The starting design is an 84-residue helical minibinder that lays its second and third helices against a largely helical face of a bacterial uroporphyrin-III c-methyltransferase. All structures and binding effects described here come from computation, and none is an experimental finding.

Target sequence: MGRMHDLKIKRVYEPYDETDGYRILIDRLWPRGISKEKAHLNEWNKDVTPSPALRKWFSHDPKLFAGFKQAYEMELKDNIHVIWFIEHIETLLKEENVTLLYGAKSPTCNHAMILKEWIETHRESRE

Starting binder sequence: NEEESEERLESVKQKLESALKKYIEGDGKDSKEALDLFAELLAEAQGNERIQELIKKYYKILIALIEKREEREEEEEEEEEEEQ

Computed backbone of the complex, before any changes:
Amino acid sequence: MGRMHDLKIKRVYEPYDETDGYRILIDRLWPRGISKEKAHLNEWNKDVTPSPALRKWFSHDPKLFAGFKQAYEMELKDNIHVIWFIEHIETLLKEENVTLLYGAKSPTCNHAMILKEWIETHRESRE
Amino acid sequence: NEEESEERLESVKQKLESALKKYIEGDGKDSKEALDLFAELLAEAQGNERIQELIKKYYKILIALIEKREEREEEEEEEEEEEQ
């Protein structure tokens, strides 16, 4: 059996919690104002983030989020690093929770939410 | 009907080609306008795989062009804007 630890998202500035498990930062740039010691990262993955052009266009504008999501999903579909990342996440979840960390202020209009949903959908497809 | 479907596909193709051409012929500062159009077309194309694949093809081209041009400029602006 061995079901299932949780895949979570969390803002990197929120307090560390042991239940976060394996902590992966999924931002292209290091978050301002937090040391590597305080971030408690196990991994920093820049290869699954939105393209710089798309991120710049979005600029965290809620009115653009629907379009941002569609475009980022197109990028995720063709990104071989995402395929490897999903397999990696599946392996980690057998041992502990996995938390995707992001710097953006909005808890609902961010790329981490999109990526989490993508992973959950595409893990099930493989099974 | 099939004629309406083909007209819609051709209309989307013309918009995509026009936006890409405008970006190429401009000075590279129209990336927002081009991506705004792509986002609009993607929203309109929900449920239409033919149109989605057409948009995806041009999107890859547009993103590559934007990033090639903006890598030179972005390094300077990113230092001022991000402070990271």

On the binder's second helix, L35 and A39 rest against the target's W57, and D36 hydrogen-bonds to it. Further along, L42 lies against the target's Q70, A71 and M74, while the backbone at L42 and A43 hydrogen-bonds to Q70.

On the third helix, the binder's K56 and K60 form salt bridges with the target's D78, with K56 also touching M74 and lying near the like charge of K77. The binder's Y59 covers the target's A71, M74 and E75 and hydrogen-bonds to E75. Its I66 meets the target's A53, and its E67 sits against P52 and A53, with a hydrogen bond to the A53 backbone. The binder's E74 pairs with the target's R28.

Each variant is compared with the incumbent, meaning the best design up to that point. Substitutions always refer to the binder.

What does L35V do to the starting design? It is predicted to be very harmful. Leucine at this position on the second helix rests against the target's W57, whereas the valine variant has no reliable placement on the target. Valine is also hydrophobic, but it is shorter and branches right next to the backbone, so it probably cannot meet the tryptophan ring in the same way. The starting design remains the incumbent.

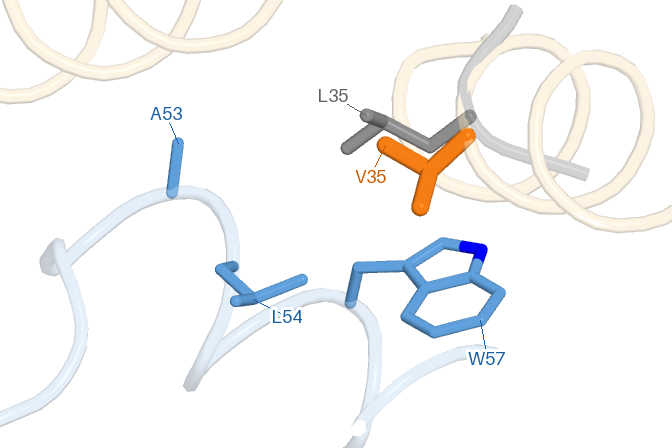
L35V, overlaid on the earlier design's pose, with the old side chain in gray, the new one in orange and the target's A53, L54 and W57 in blue. Here and below, any dashes link polar atoms that lie close in one sampled model; some don't hold up in repeat predictions, and the text doesn't count them.

How does Q52Y, on the third helix, fare? This substitution is predicted to be very helpful. The glutamine has no lasting contact with the target, but the tyrosine lies against the target's M74. Aromatic rings pair well with methionine's flexible, sulfur-containing side chain, and the gain plausibly comes in part from extending the cover that the binder's L42, K56 and Y59 already give this residue. The variant becomes the incumbent, and Y52 is carried forward.

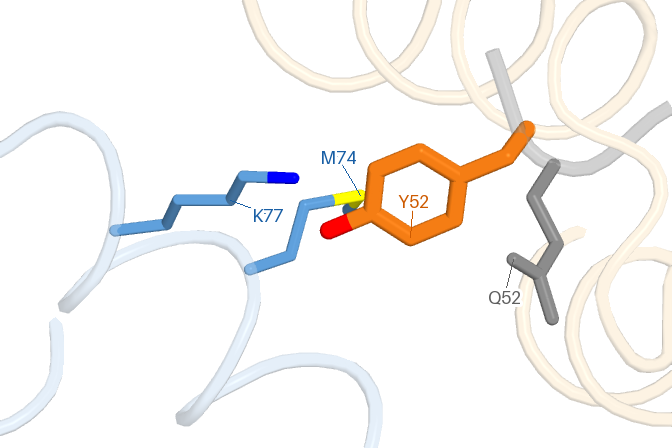
Q52Y shown with the target's M74 and K77.

What happens with an aromatic ring at position 35, in L35Y? The change is predicted to be severely harmful. The leucine's contact with the target's W57 gives way to a complex whose arrangement is uncertain. Tyrosine can stack with tryptophan in principle, but its long, rigid ring and polar tip may not fit a space that suits leucine. The incumbent keeps L35.

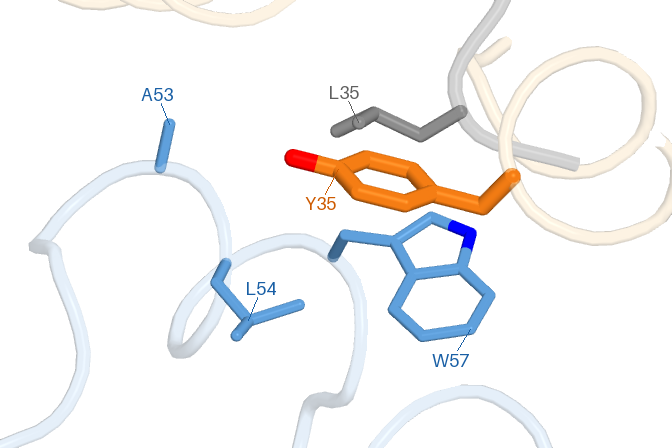
L35Y shown with the target's A53, L54 and W57.

Does A43R, on the second helix, make a difference? It is predicted to be harmless, with no clear gain either. In the incumbent the alanine only grazes the target's Q70, and the arginine does the same. That such a large, charged side chain changes so little suggests a position at the rim of the interface, with room to point into solvent. The incumbent retains its alanine.

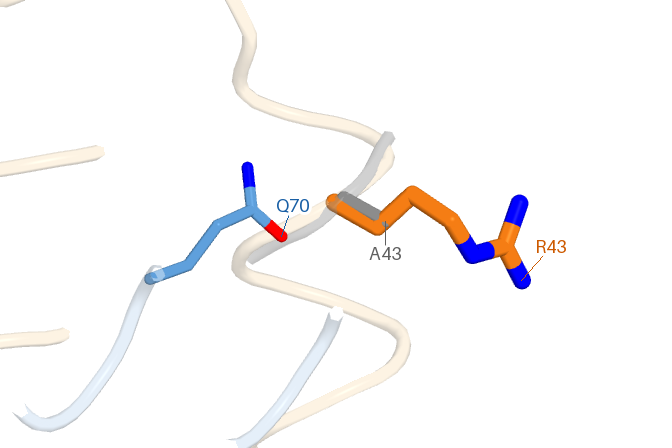
A43R shown with the target's Q70.

What comes of trimming the side chain at 35 with L35A? A very harmful effect is predicted. Where leucine presses against the target's W57, alanine offers just a methyl group, and the model can no longer place the binder with confidence. Alanine is excellent at forming helices, so the likelier cause is the loss of hydrophobic surface against the tryptophan. The substitution is dropped.

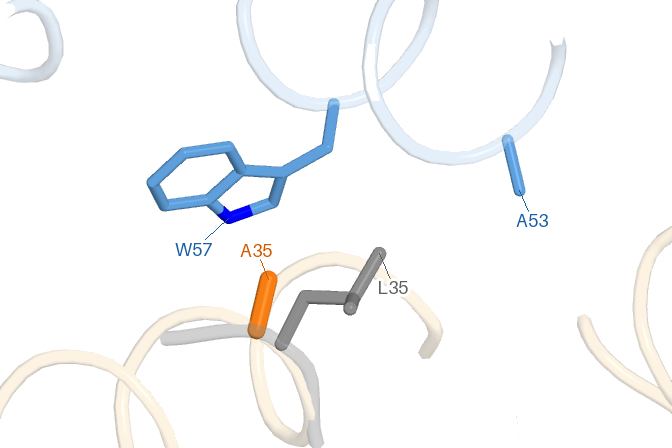
L35A, overlaid on the earlier design's pose, with the target's A53 and W57.

How does the design respond to K56T on its third helix? The substitution is predicted to be harmful. The binder's lysine lies against the target's M74 and D78 and forms a salt bridge with D78, while threonine keeps only the M74 contact. Backbone hydrogen bonds from the binder's L42 and A43 to the target's Q70 reappear, but evidently do not compensate. Lysine seems to suit this spot because its hydrocarbon stem can touch the methionine while its charged tip reaches the aspartate. The binder's K56 stays.

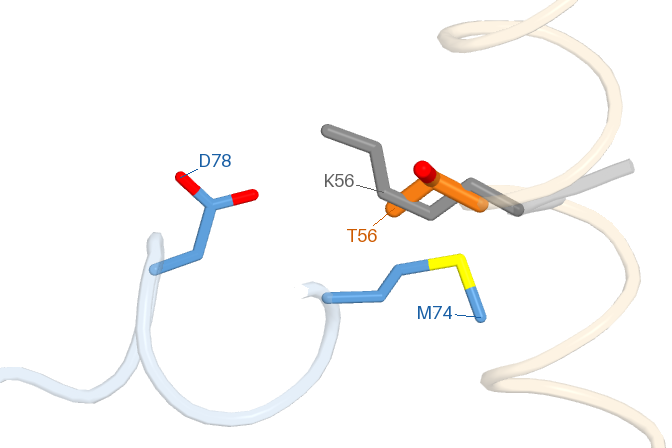
K56T shown with the target's M74 and D78.

What is the effect of L42Q, which puts an amide on the second helix? It is predicted to be highly harmful. The leucine nestles against the target's Q70, A71 and M74, and with glutamine there is no dependable docked structure. The two side chains are of similar size, which points to polarity as the problem. An amide held against alanine and methionine would give up hydrogen bonds to water with little in return. L42 is retained.

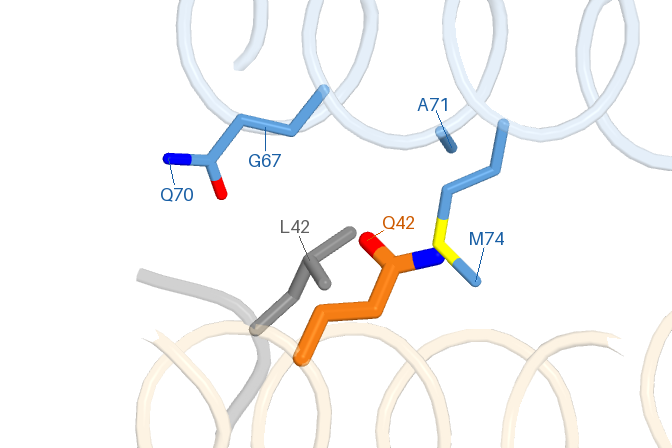
L42Q shown with the target's G67, Q70, A71 and M74.

Where does E67Y, further along the third helix, leave the design? The prediction is that it is very harmful. The binder's glutamate sits against the target's P52 and A53 and hydrogen-bonds to the A53 backbone, but the tyrosine variant finds no convincing position on the target. These target residues lie at the start of a helix, where exposed backbone NH groups often welcome a carboxylate. A bulky, neutral ring is probably a poor replacement in that role. The incumbent is unchanged.

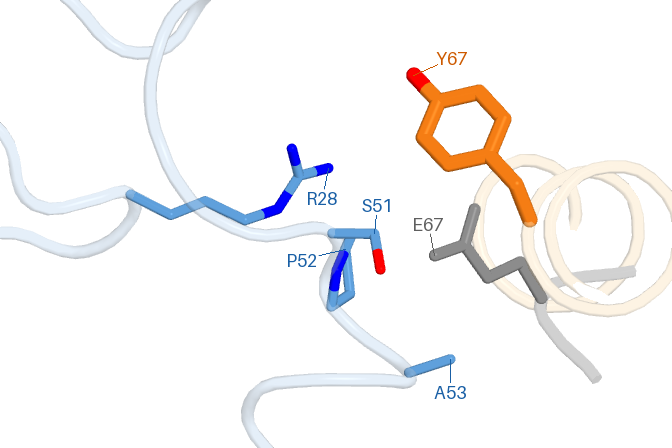
E67Y shown with the target's R28, S51, P52 and A53.

What follows when Y52F removes the hydroxyl from the ring at 52? This is predicted to be harmful. Phenylalanine lies against the target's M74 just as tyrosine does, so the contacts do not explain the difference. The hydroxyl may help the ring sit at a partly exposed edge, although no hydrogen bond from it to the target is seen. Tyrosine stays in the incumbent.

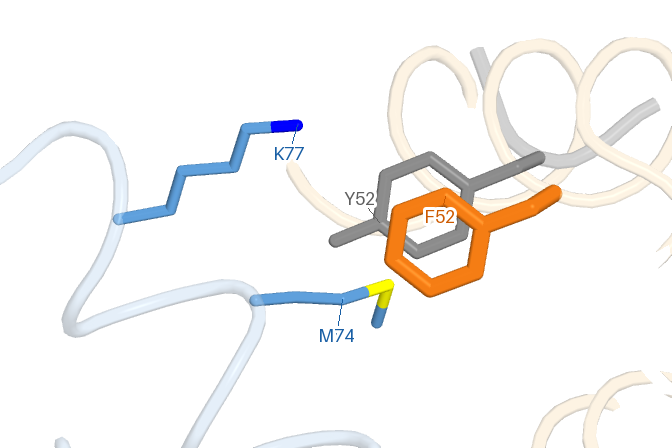
Y52F shown with the target's M74 and K77.

How does A39K play out on the second helix? It is predicted to be strongly harmful. Alanine sits directly against the target's W57, and once it becomes lysine the binder's placement is in doubt. A long side chain with a positive charge presumably has trouble in this close-fitting spot, through crowding, burial of the charge or both. The variant is set aside.

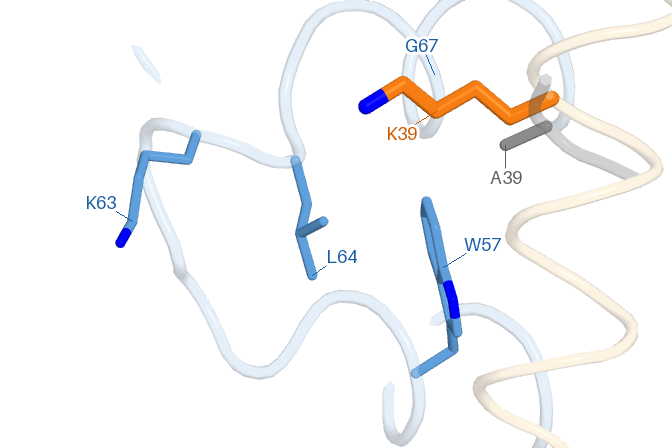
A39K shown with the target's W57, K63, L64 and G67.

What about L35I, which swaps leucine for its isomer? The swap is predicted to be harmful, though less so than the earlier substitutions at this position. Isoleucine still touches the target's W57, but the binder shifts on the target, and its I63 comes into contact with the target's A53. Since size and hydrophobicity are essentially unchanged, shape is the likely cause: isoleucine, like valine, branches next to the backbone. The incumbent holds on to leucine.

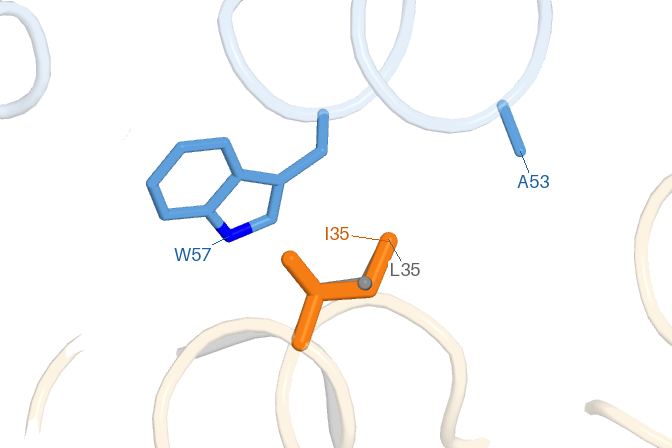
L35I shown with the target's A53 and W57.

What results from Y52M, a flexible chain in place of the ring? This substitution is predicted to be harmful. Tyrosine lies against the target's M74, whereas the new methionine makes no consistent contact with the target. The binder also moves, and the backbone of its L42 gains a hydrogen bond to the target's Q70. Taken with the glutamine and phenylalanine results, this suggests that a ring is what holds the M74 contact, and that tyrosine brings something more besides. Y52 remains.

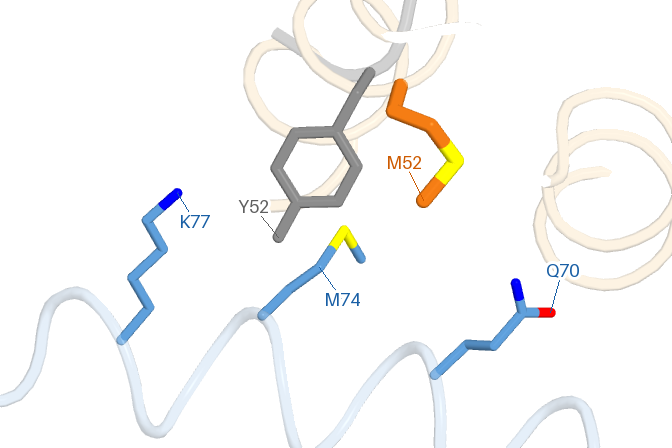
Y52M shown with the target's Q70, M74 and K77.

How does a small hydrophobic residue do at 67, in E67V? It is predicted to be very harmful. The glutamate's contacts with the target's P52 and A53 give way to a complex that cannot be modelled with confidence. Valine's side chain cannot hydrogen-bond to the A53 backbone at all. With a large and a small replacement faring equally badly, the loss of the carboxylate is a better explanation than bulk alone. The binder keeps E67.

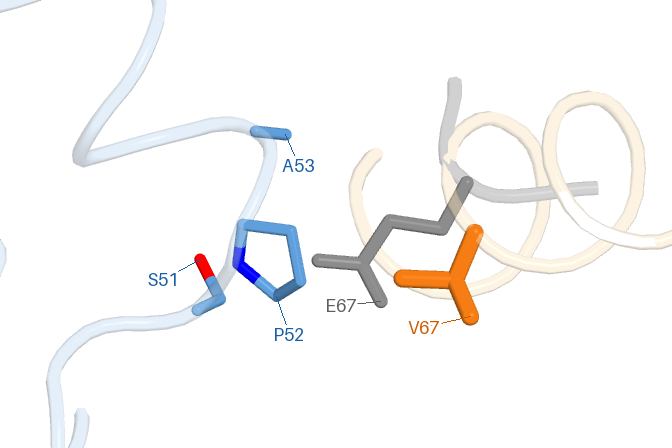
E67V shown with the target's S51, P52 and A53.

What does E70Q, on the third helix, change? A harmful effect is predicted. In the incumbent, the binder's E70 forms a salt bridge with the target's K56. Glutamine loses that pairing and hydrogen-bonds to the backbone of the target's A53 instead. The two side chains are nearly identical in shape, so the charge pair appears to be worth more here than the neutral hydrogen bond. The glutamate is kept.

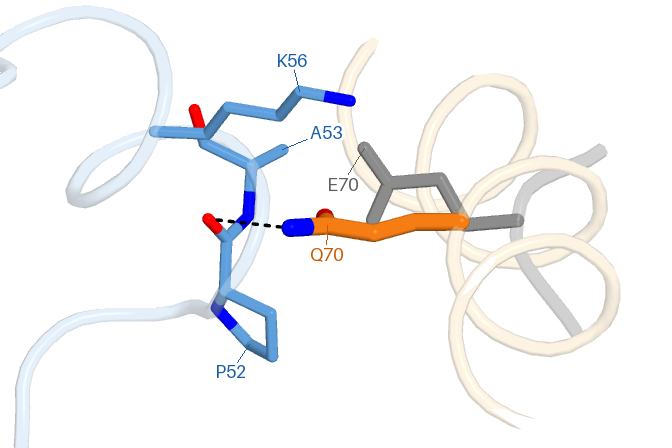
E70Q shown with the target's P52, A53 and K56.

What is the outcome of A39V? It is predicted to be helpful. Alanine touches only the target's W57, while valine keeps that contact and also reaches the target's G67. Glycine has no side chain and can leave a shallow hollow on a helix surface, which valine's extra methyl groups may fill without the length or charge of lysine. The binder's Y59 loses contact with the target's A71, yet the balance is favorable. This variant becomes the incumbent, carrying both V39 and Y52.

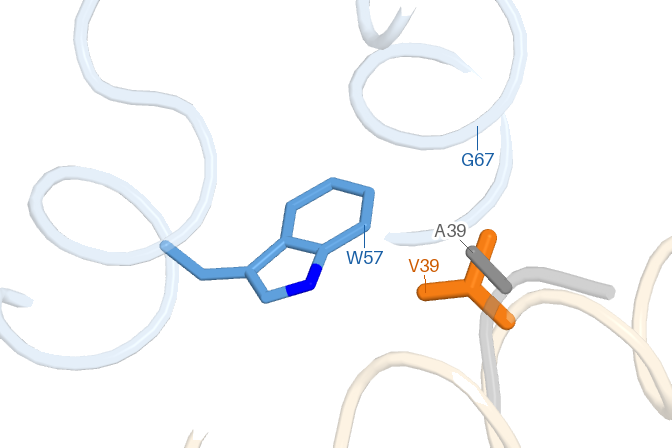
A39V shown with the target's W57 and G67.

How does the new incumbent take L35M? The substitution is predicted to be harmless, leaving the design about level. Methionine preserves the leucine's contact with the target's W57 and also touches the target's L54, though the added contact brings no clear benefit. Like leucine, it is hydrophobic, of medium size and unbranched next to the backbone, which may be why it fits. The incumbent continues with L35.

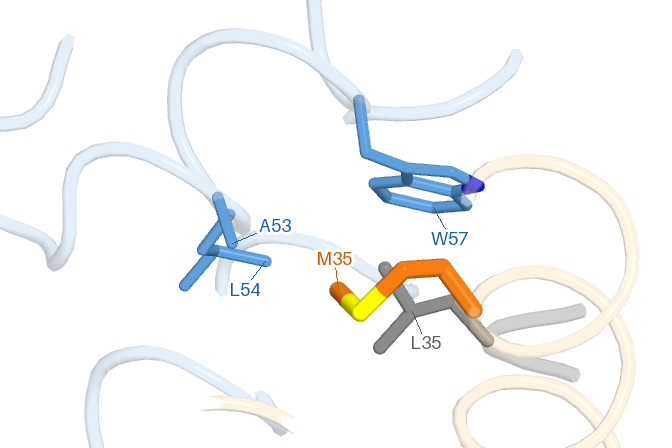
L35M shown with the target's A53, L54 and W57.

What happens when L35K places a charge at the same position? It is predicted to be extremely harmful. Leucine rests on the target's W57, but the lysine variant does not settle into a trustworthy pose. Lysine is flexible and unbranched like methionine, so its charged tip is the probable difficulty in this hydrophobic contact. The incumbent stands.

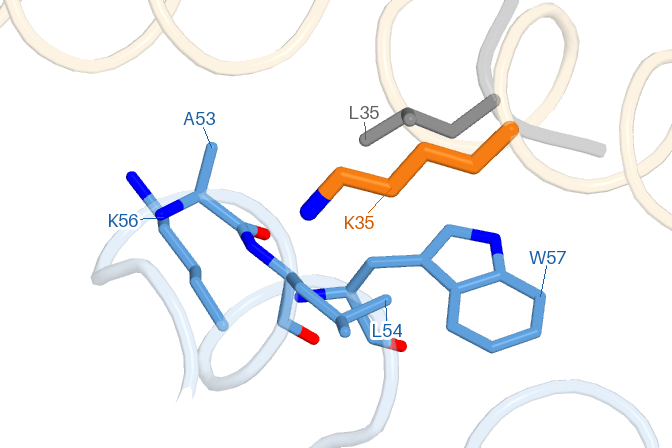
L35K, overlaid on the earlier design's pose, with the target's A53, L54, K56 and W57.

The best design overall is the starting sequence with Q52Y and A39V. It is predicted to be a large improvement on the start, and its interface is modelled with confidence.

Final binder sequence: NEEESEERLESVKQKLESALKKYIEGDGKDSKEALDLFVELLAEAQGNERIYELIKKYYKILIALIEKREEREEEEEEEEEEEQ

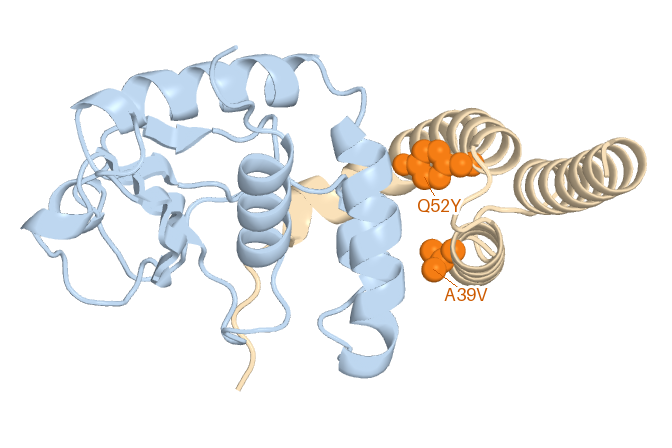
The whole final complex, with the target in pale blue, the binder in pale orange and the side chains that differ from the start as orange spheres.

In this model the binder's acidic tail also meets the target. Its E78 forms salt bridges with the target's R28 and R55, and its E81 pairs with R55 and hydrogen-bonds to H60. The binder's E83 and Q84 touch the target's H60 and K105, respectively. No variant tests these positions, nor the binder's D36, Y59, K60 or I66, so their importance is unknown.

For this target, the predictions favor closely fitted hydrophobic contacts around its W57 and M74, flanked by well-placed charges. Against W57, binder position 35 does best with leucine or methionine, and position 39 with valine, which also reaches the target's G67. Around the target's M74, the preference is for leucine at binder position 42 and tyrosine at 52, ahead of phenylalanine, methionine or glutamine. The favored charges on the binder are lysine at 56 for the target's D78, glutamate at 67 for the target's A53 backbone, and glutamate at 70 for the target's K56. Binder position 43 accepts either alanine or arginine.

The predictions weigh against side chains at binder position 35 that are small, aromatic, charged or branched next to the backbone. They also argue against lysine at 39, a polar amide at 42, and giving up the charge at 56, 67 or 70.